The target is a bacterial winged helix-turn-helix transcriptional regulator: MEELQRTEAQEEQLDRIFSALSDRTRRSILLAVSRKTCTVSELAEPHNMSLPAISKHLKILERAGLISKEKEGRIYRCNLKTEALSAATELIAYYKKFWESRFDALEAFMAGSDPDANAGAEAEAEAEAEDA

The starting design is a 73-residue minibinder: SLKEELRKMLRRFERIVEGRGGDVAAAALSLARRFLDRLEKISSDDPVAILVLASESHDDFSAIIDALERERQ

The site is mostly helical. The binder's first and third helices lie against a hydrophobic stretch of the target that includes Leu21, Leu30, Ala88, Tyr95, Trp99 and Phe103, bordered by its charged Arg27, Lys96, Arg102, Asp104 and Glu107.

All structures and outcomes are computed, not measured, and reflect how a structure prediction model rates each interface. Each candidate is built on and compared with the best design so far, called the template. Changes are always to the binder, and the partners they contact belong to the target.

The first candidate changes aspartate 59 to leucine and serine 62 to proline, and is predicted to be advantageous. Leu59 rests against target Ser22, which the aspartate only grazed, while Pro62 has no steady partner. Removing a charge at the interface may help, though the two changes cannot be separated. This becomes the template.

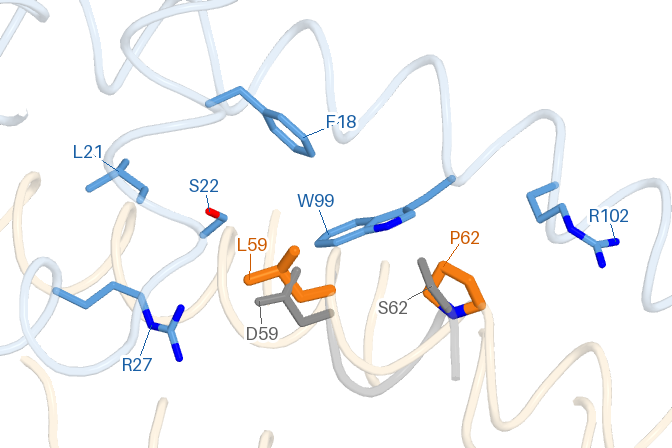
Aspartate 59 to leucine and serine 62 to proline near target Ser22 and Arg102, with old side chains gray, new ones orange and target residues blue. In every panel, a dashed line is a polar contact in that particular model; some don't hold up in repeat predictions, and the text doesn't count them.

Changing leucine 51 to methionine, serine 55 to aspartate and arginine 72 to tyrosine underperforms in silico. Met51 loses target Ile92, and Tyr72 adds Ser113. Asp55 keeps the serine's contacts but puts a charge beside target Leu21, a possible cost.

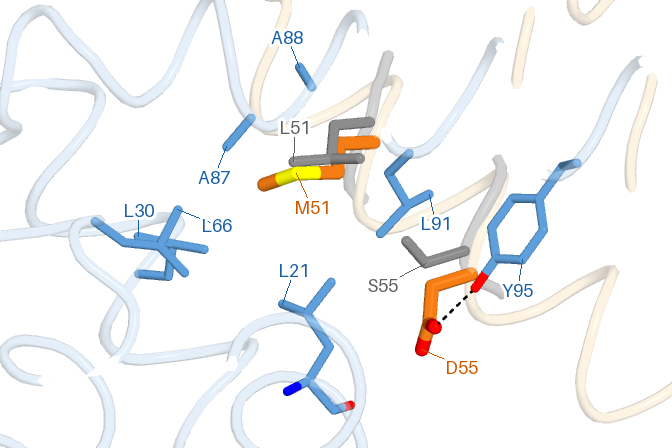
Leucine 51 to methionine and serine 55 to aspartate near target Leu21 and Tyr95.

Leucine 51 to alanine with glutamate 69 to aspartate is expected to hurt. Ala51 keeps target Ala88 but cannot reach Leu21, Leu91 or Ile92, probably leaving a hollow. The shorter Asp69 retains the salt bridge to target Arg102 but loses Phe109.

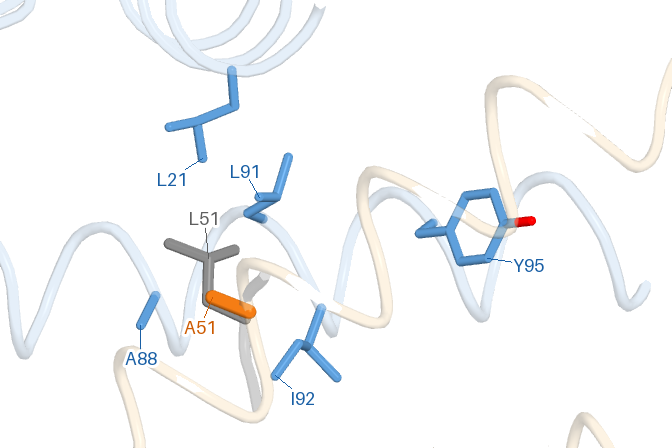
Leucine 51 to alanine among target Leu21, Ala88, Leu91 and Ile92.

Valine 52 to phenylalanine, phenylalanine 61 to asparagine, isoleucine 65 to leucine and leucine 68 to glutamate are together predicted to be severely damaging. The model cannot place this binder reliably. Plausibly, a ring crowds target Arg27 and Leu31, or polar Asn61 is a poor neighbor for target Phe103.

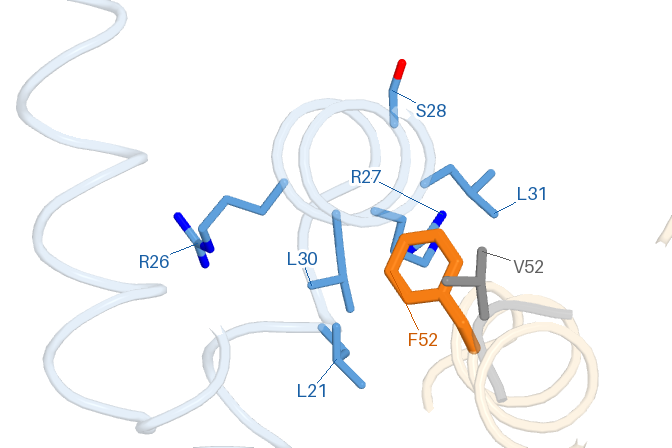
Valine 52 to phenylalanine near target Arg27 and Leu31, overlaid on the template's pose.

With lysine 8 to glutamate, methionine 9 to isoleucine, valine 48 to isoleucine and phenylalanine 61 to methionine, the candidate outperforms in silico. Glu8 forms a salt bridge to target Lys96, which Ile9 now touches too. Ile48 keeps target Leu30, Ser34 and Leu80 and extends to Ala84 and Leu85, while flexible Met61 adds Trp99 to Phe103. Charge pairing and fuller packing may both contribute, and all four changes enter the template.

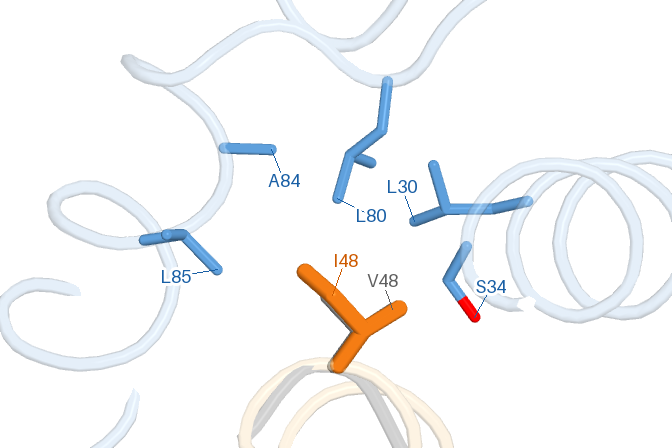
Valine 48 to isoleucine among target Leu30, Leu80, Ala84 and Leu85.

Phenylalanine 13 to isoleucine, isoleucine 48 to proline, glutamate 69 to tyrosine and arginine 72 to valine give a far inferior candidate by the score. Pro48 loses its whole hydrophobic patch, Ile13 loses target Leu106, and Tyr69 gives up the Arg102 salt bridge. Any of these losses could matter.

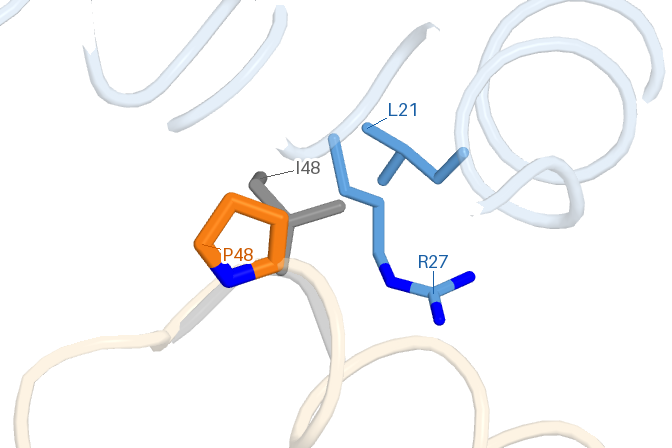
Isoleucine 48 to proline with target Leu21 and Arg27, the old binder overlaid on the new pose.

Changing glutamate 5 to lysine, arginine 20 to tyrosine, proline 47 to asparagine and methionine 61 to asparagine is expected to hurt badly. The binder's position becomes uncertain. Lys5 might repel target Lys96, and Asn61 again replaces a hydrophobic partner of Phe103.

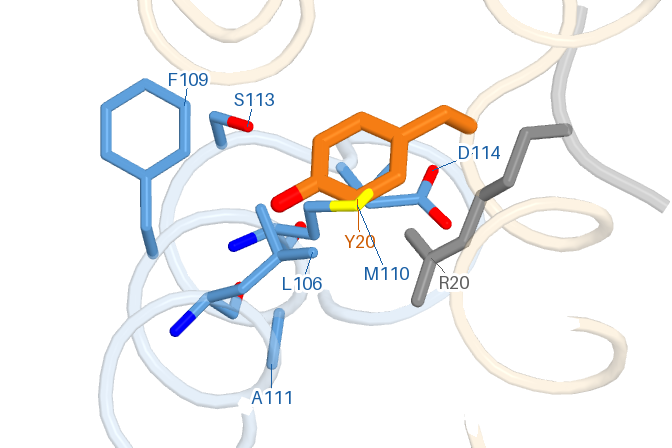
Arginine 20 to tyrosine near target Met110, overlaid on the template's pose.

Arginine 20 to lysine, proline 47 to leucine and leucine 51 to methionine greatly underperform in silico. No dependable complex emerges, and the old contacts do not explain why. Pro47 hardly meets the target, but it may help start the binder's third helix.

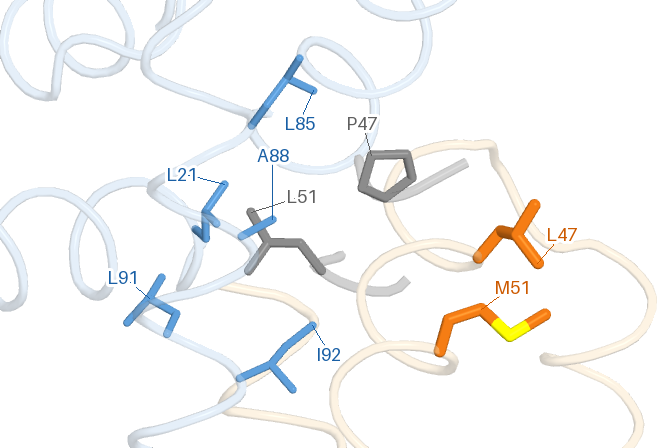
Leucine 51 to methionine and proline 47 to leucine near target Leu85 and Ala88, overlaid on the template's pose.

The combination of isoleucine 9 to threonine, arginine 12 to glutamine, serine 55 to leucine and methionine 61 to isoleucine is predicted to be very damaging. Neutral Gln12 trades salt bridges with target Asp104 and Glu107 for a hydrogen bond to Asp104. Thr9 loses target Lys96, and Leu55 cannot hydrogen-bond to Tyr95. Weaker polar pairing is a likely cause.

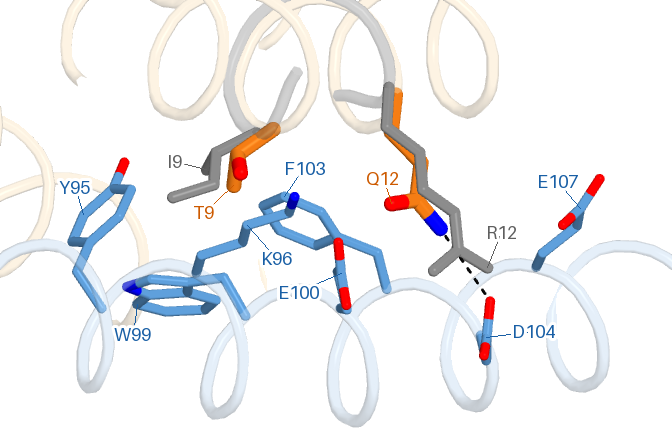
Isoleucine 9 to threonine and arginine 12 to glutamine near target Lys96, Asp104 and Glu107.

Isoleucine 50 to valine, alanine 54 to glycine and serine 55 to threonine prove far inferior by the score. The docking is unreliable. Ala54 lay against target Ile92 and Tyr95, and glycine both removes that methyl group and tends to loosen helices, which may matter here.

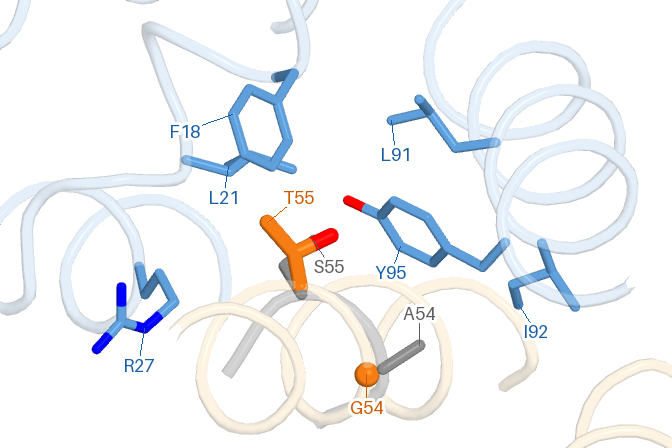
Serine 55 to threonine and alanine 54 to glycine near target Ile92 and Tyr95, overlaid on the template's pose.

Glutamate 5 to alanine, arginine 20 to lysine and leucine 51 to methionine are expected to help. The contacts offer little explanation: Ala5 largely withdraws from target Lys96, Lys20 still touches Met110 but loses a hydrogen bond, and Met51 keeps Leu21, Ala88 and Leu91. Lys20 and Met51 fared badly alongside Leu47, which suggests that losing Pro47 was costly, that Ala5 is beneficial, or both. This candidate is the new template.

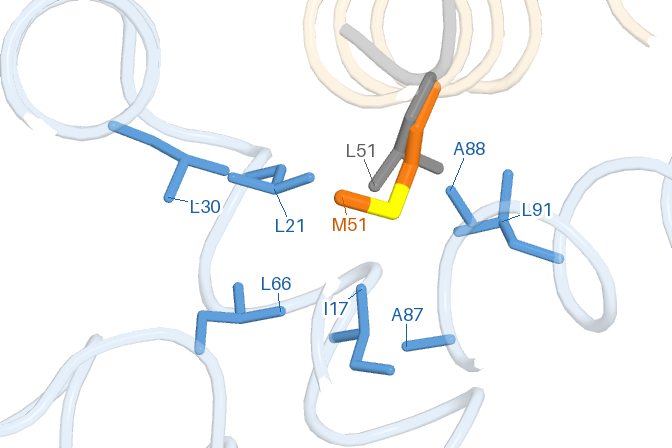
Leucine 51 to methionine among target Leu21, Ala88 and Leu91.

Returning isoleucine 48 to valine while changing arginine 72 to phenylalanine underperforms in silico. Val48 gives up target Ala84 and Leu85, consistent with isoleucine filling this patch better. Phe72 also loses target Phe109, so the blame may be shared.

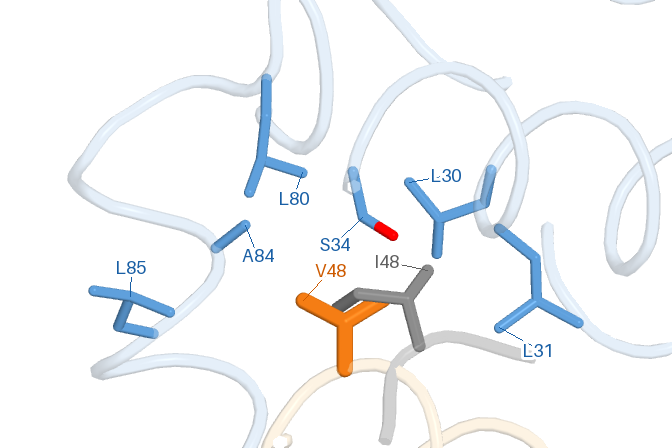
Isoleucine 48 to valine near target Leu80, Ala84 and Leu85.

Glutamate 8 to arginine, phenylalanine 13 to proline, isoleucine 65 to leucine and glutamate 69 to arginine are predicted to be highly damaging. No trustworthy arrangement is found. The arginines replace acids that paired with target Lys96 and Arg102, inviting repulsion, and proline may disrupt the first helix.

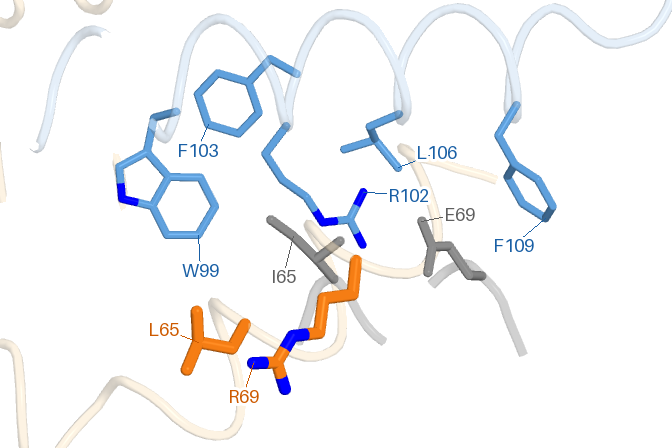
Isoleucine 65 to leucine and glutamate 69 to arginine near target Arg102 and Leu106, overlaid on the template's pose.

The candidate with leucine 2 to glutamine, glutamate 56 to arginine and histidine 58 to arginine is far inferior by the score. Its placement is unresolved. Glu56 paired with target Arg27, and His58 sat among Phe18, Tyr95, Phe98 and Trp99, hydrogen-bonding to the last. Neither setting seems suited to a long cation.

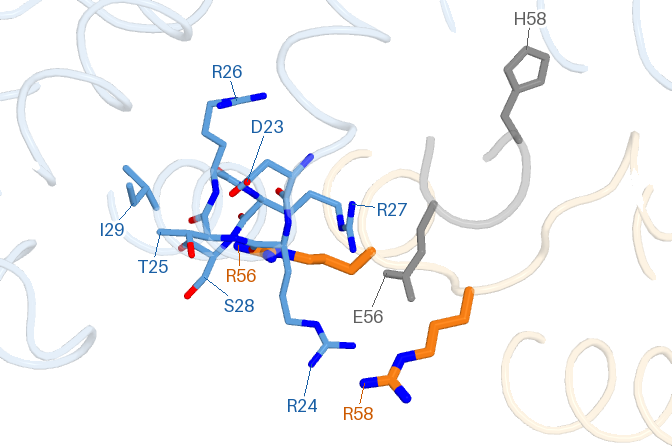
Histidine 58 to arginine and glutamate 56 to arginine with target Arg27, overlaid on the template's pose.

Glutamate 8 to glutamine, isoleucine 16 to phenylalanine and isoleucine 65 to tyrosine are expected to hurt greatly. The model settles on no clear fit. Both isoleucines touched target Leu106, where rings may be too bulky, and glutamine cannot form the Lys96 salt bridge.

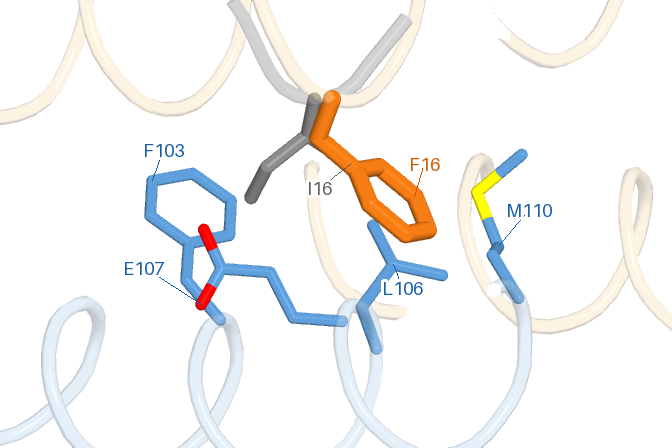
Isoleucine 16 to phenylalanine near target Phe103 and Leu106, overlaid on the template's pose.

Changing aspartate 46 to serine, glutamate 56 to leucine and arginine 72 to alanine underperforms heavily in silico. The complex is poorly defined. Leucine cannot pair with the charge of target Arg27, and alanine is probably too short to span Phe109 and Met110.

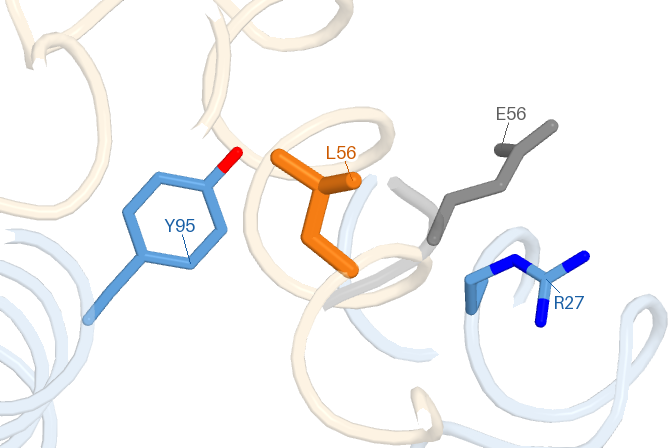
Glutamate 56 to leucine near target Arg27, overlaid on the template's pose.

Leucine 6 to phenylalanine, isoleucine 48 to valine, methionine 51 to lysine and isoleucine 65 to threonine are predicted to be strongly damaging. The binding mode is uncertain. One suspect is Lys51, which would bury a charge among target Leu21, Ala88 and Leu91.

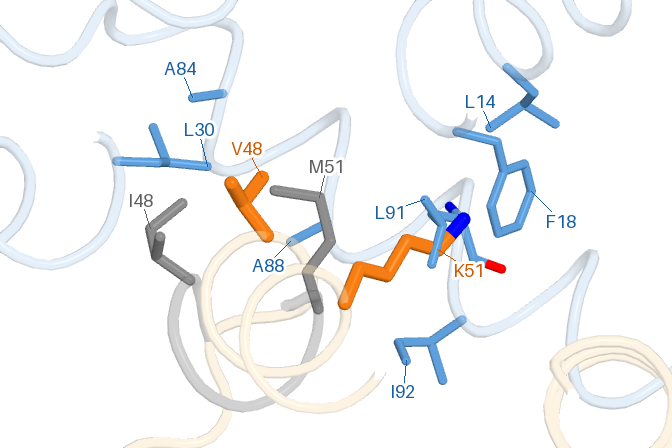
Isoleucine 48 to valine and methionine 51 to lysine near target Ala88 and Leu91, overlaid on the template's pose.

Alanine 49 to valine, methionine 51 to valine, proline 62 to phenylalanine and isoleucine 65 to methionine are much inferior by the score. Val49 gains target Leu31, Met65 gains Arg102 and Phe103, and Phe62 keeps Trp99. Val51 touches Ile92 but, like alanine earlier, loses Leu21 and Leu91, suggesting that this position needs length.

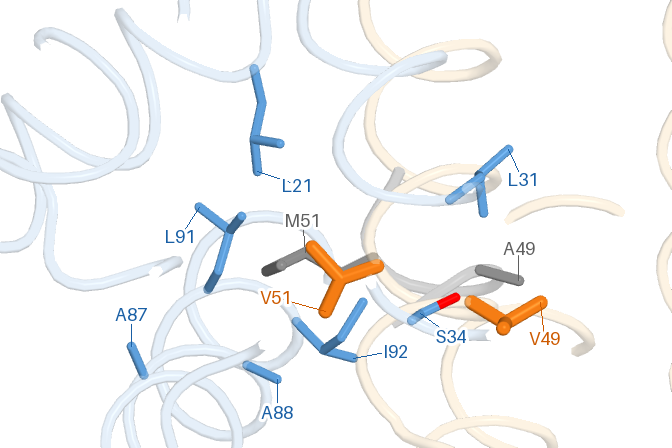
Methionine 51 to valine and alanine 49 to valine near target Leu21, Leu31 and Leu91.

The best design overall is the template carrying Ala5, Glu8, Ile9, Lys20, Ile48, Met51, Leu59, Met61 and Pro62. It is predicted to be far superior to the start, with a confidently modelled interface: SLKEALREILRRFERIVEGKGGDVAAAALSLARRFLDRLEKISSDDPIAIMVLASESHLDMPAIIDALERERQ

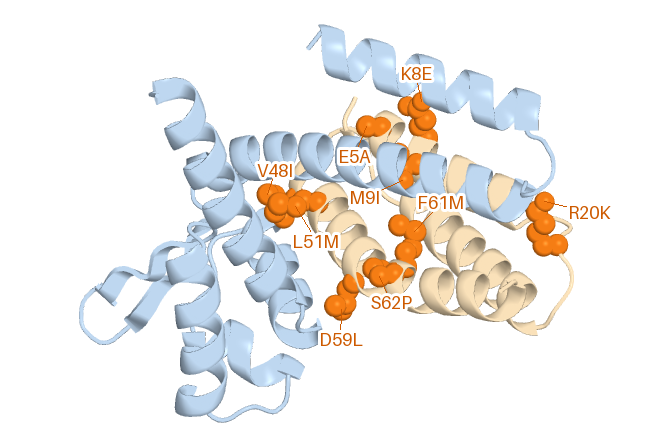
The final complex, with the target pale blue, the binder pale orange and side chains that differ from the start as orange spheres.

Since every candidate combines changes, the lessons for single positions are inferences. The predictions favor a well-filled hydrophobic core: isoleucine at binder position 48, methionine or leucine at 51 to reach target Leu21 and Leu91, and nonpolar side chains at 9, 13, 16, 61 and 65 along target Trp99, Phe103 and Leu106. They also favor keeping binder His58 among the target's aromatic rings, with small Ala54 and Ser55 nearby.

Around that core, the favored charges are complementary: binder Glu8, Glu56 and Glu69 face target Lys96, Arg27 and Arg102, and binder Arg12 faces target Asp104 and Glu107. The predictions argue against reversing or removing these charges, shortening 48 or 51, burying polar groups at 51 or 61, putting rings at 16, 52 or 65, and replacing Pro47.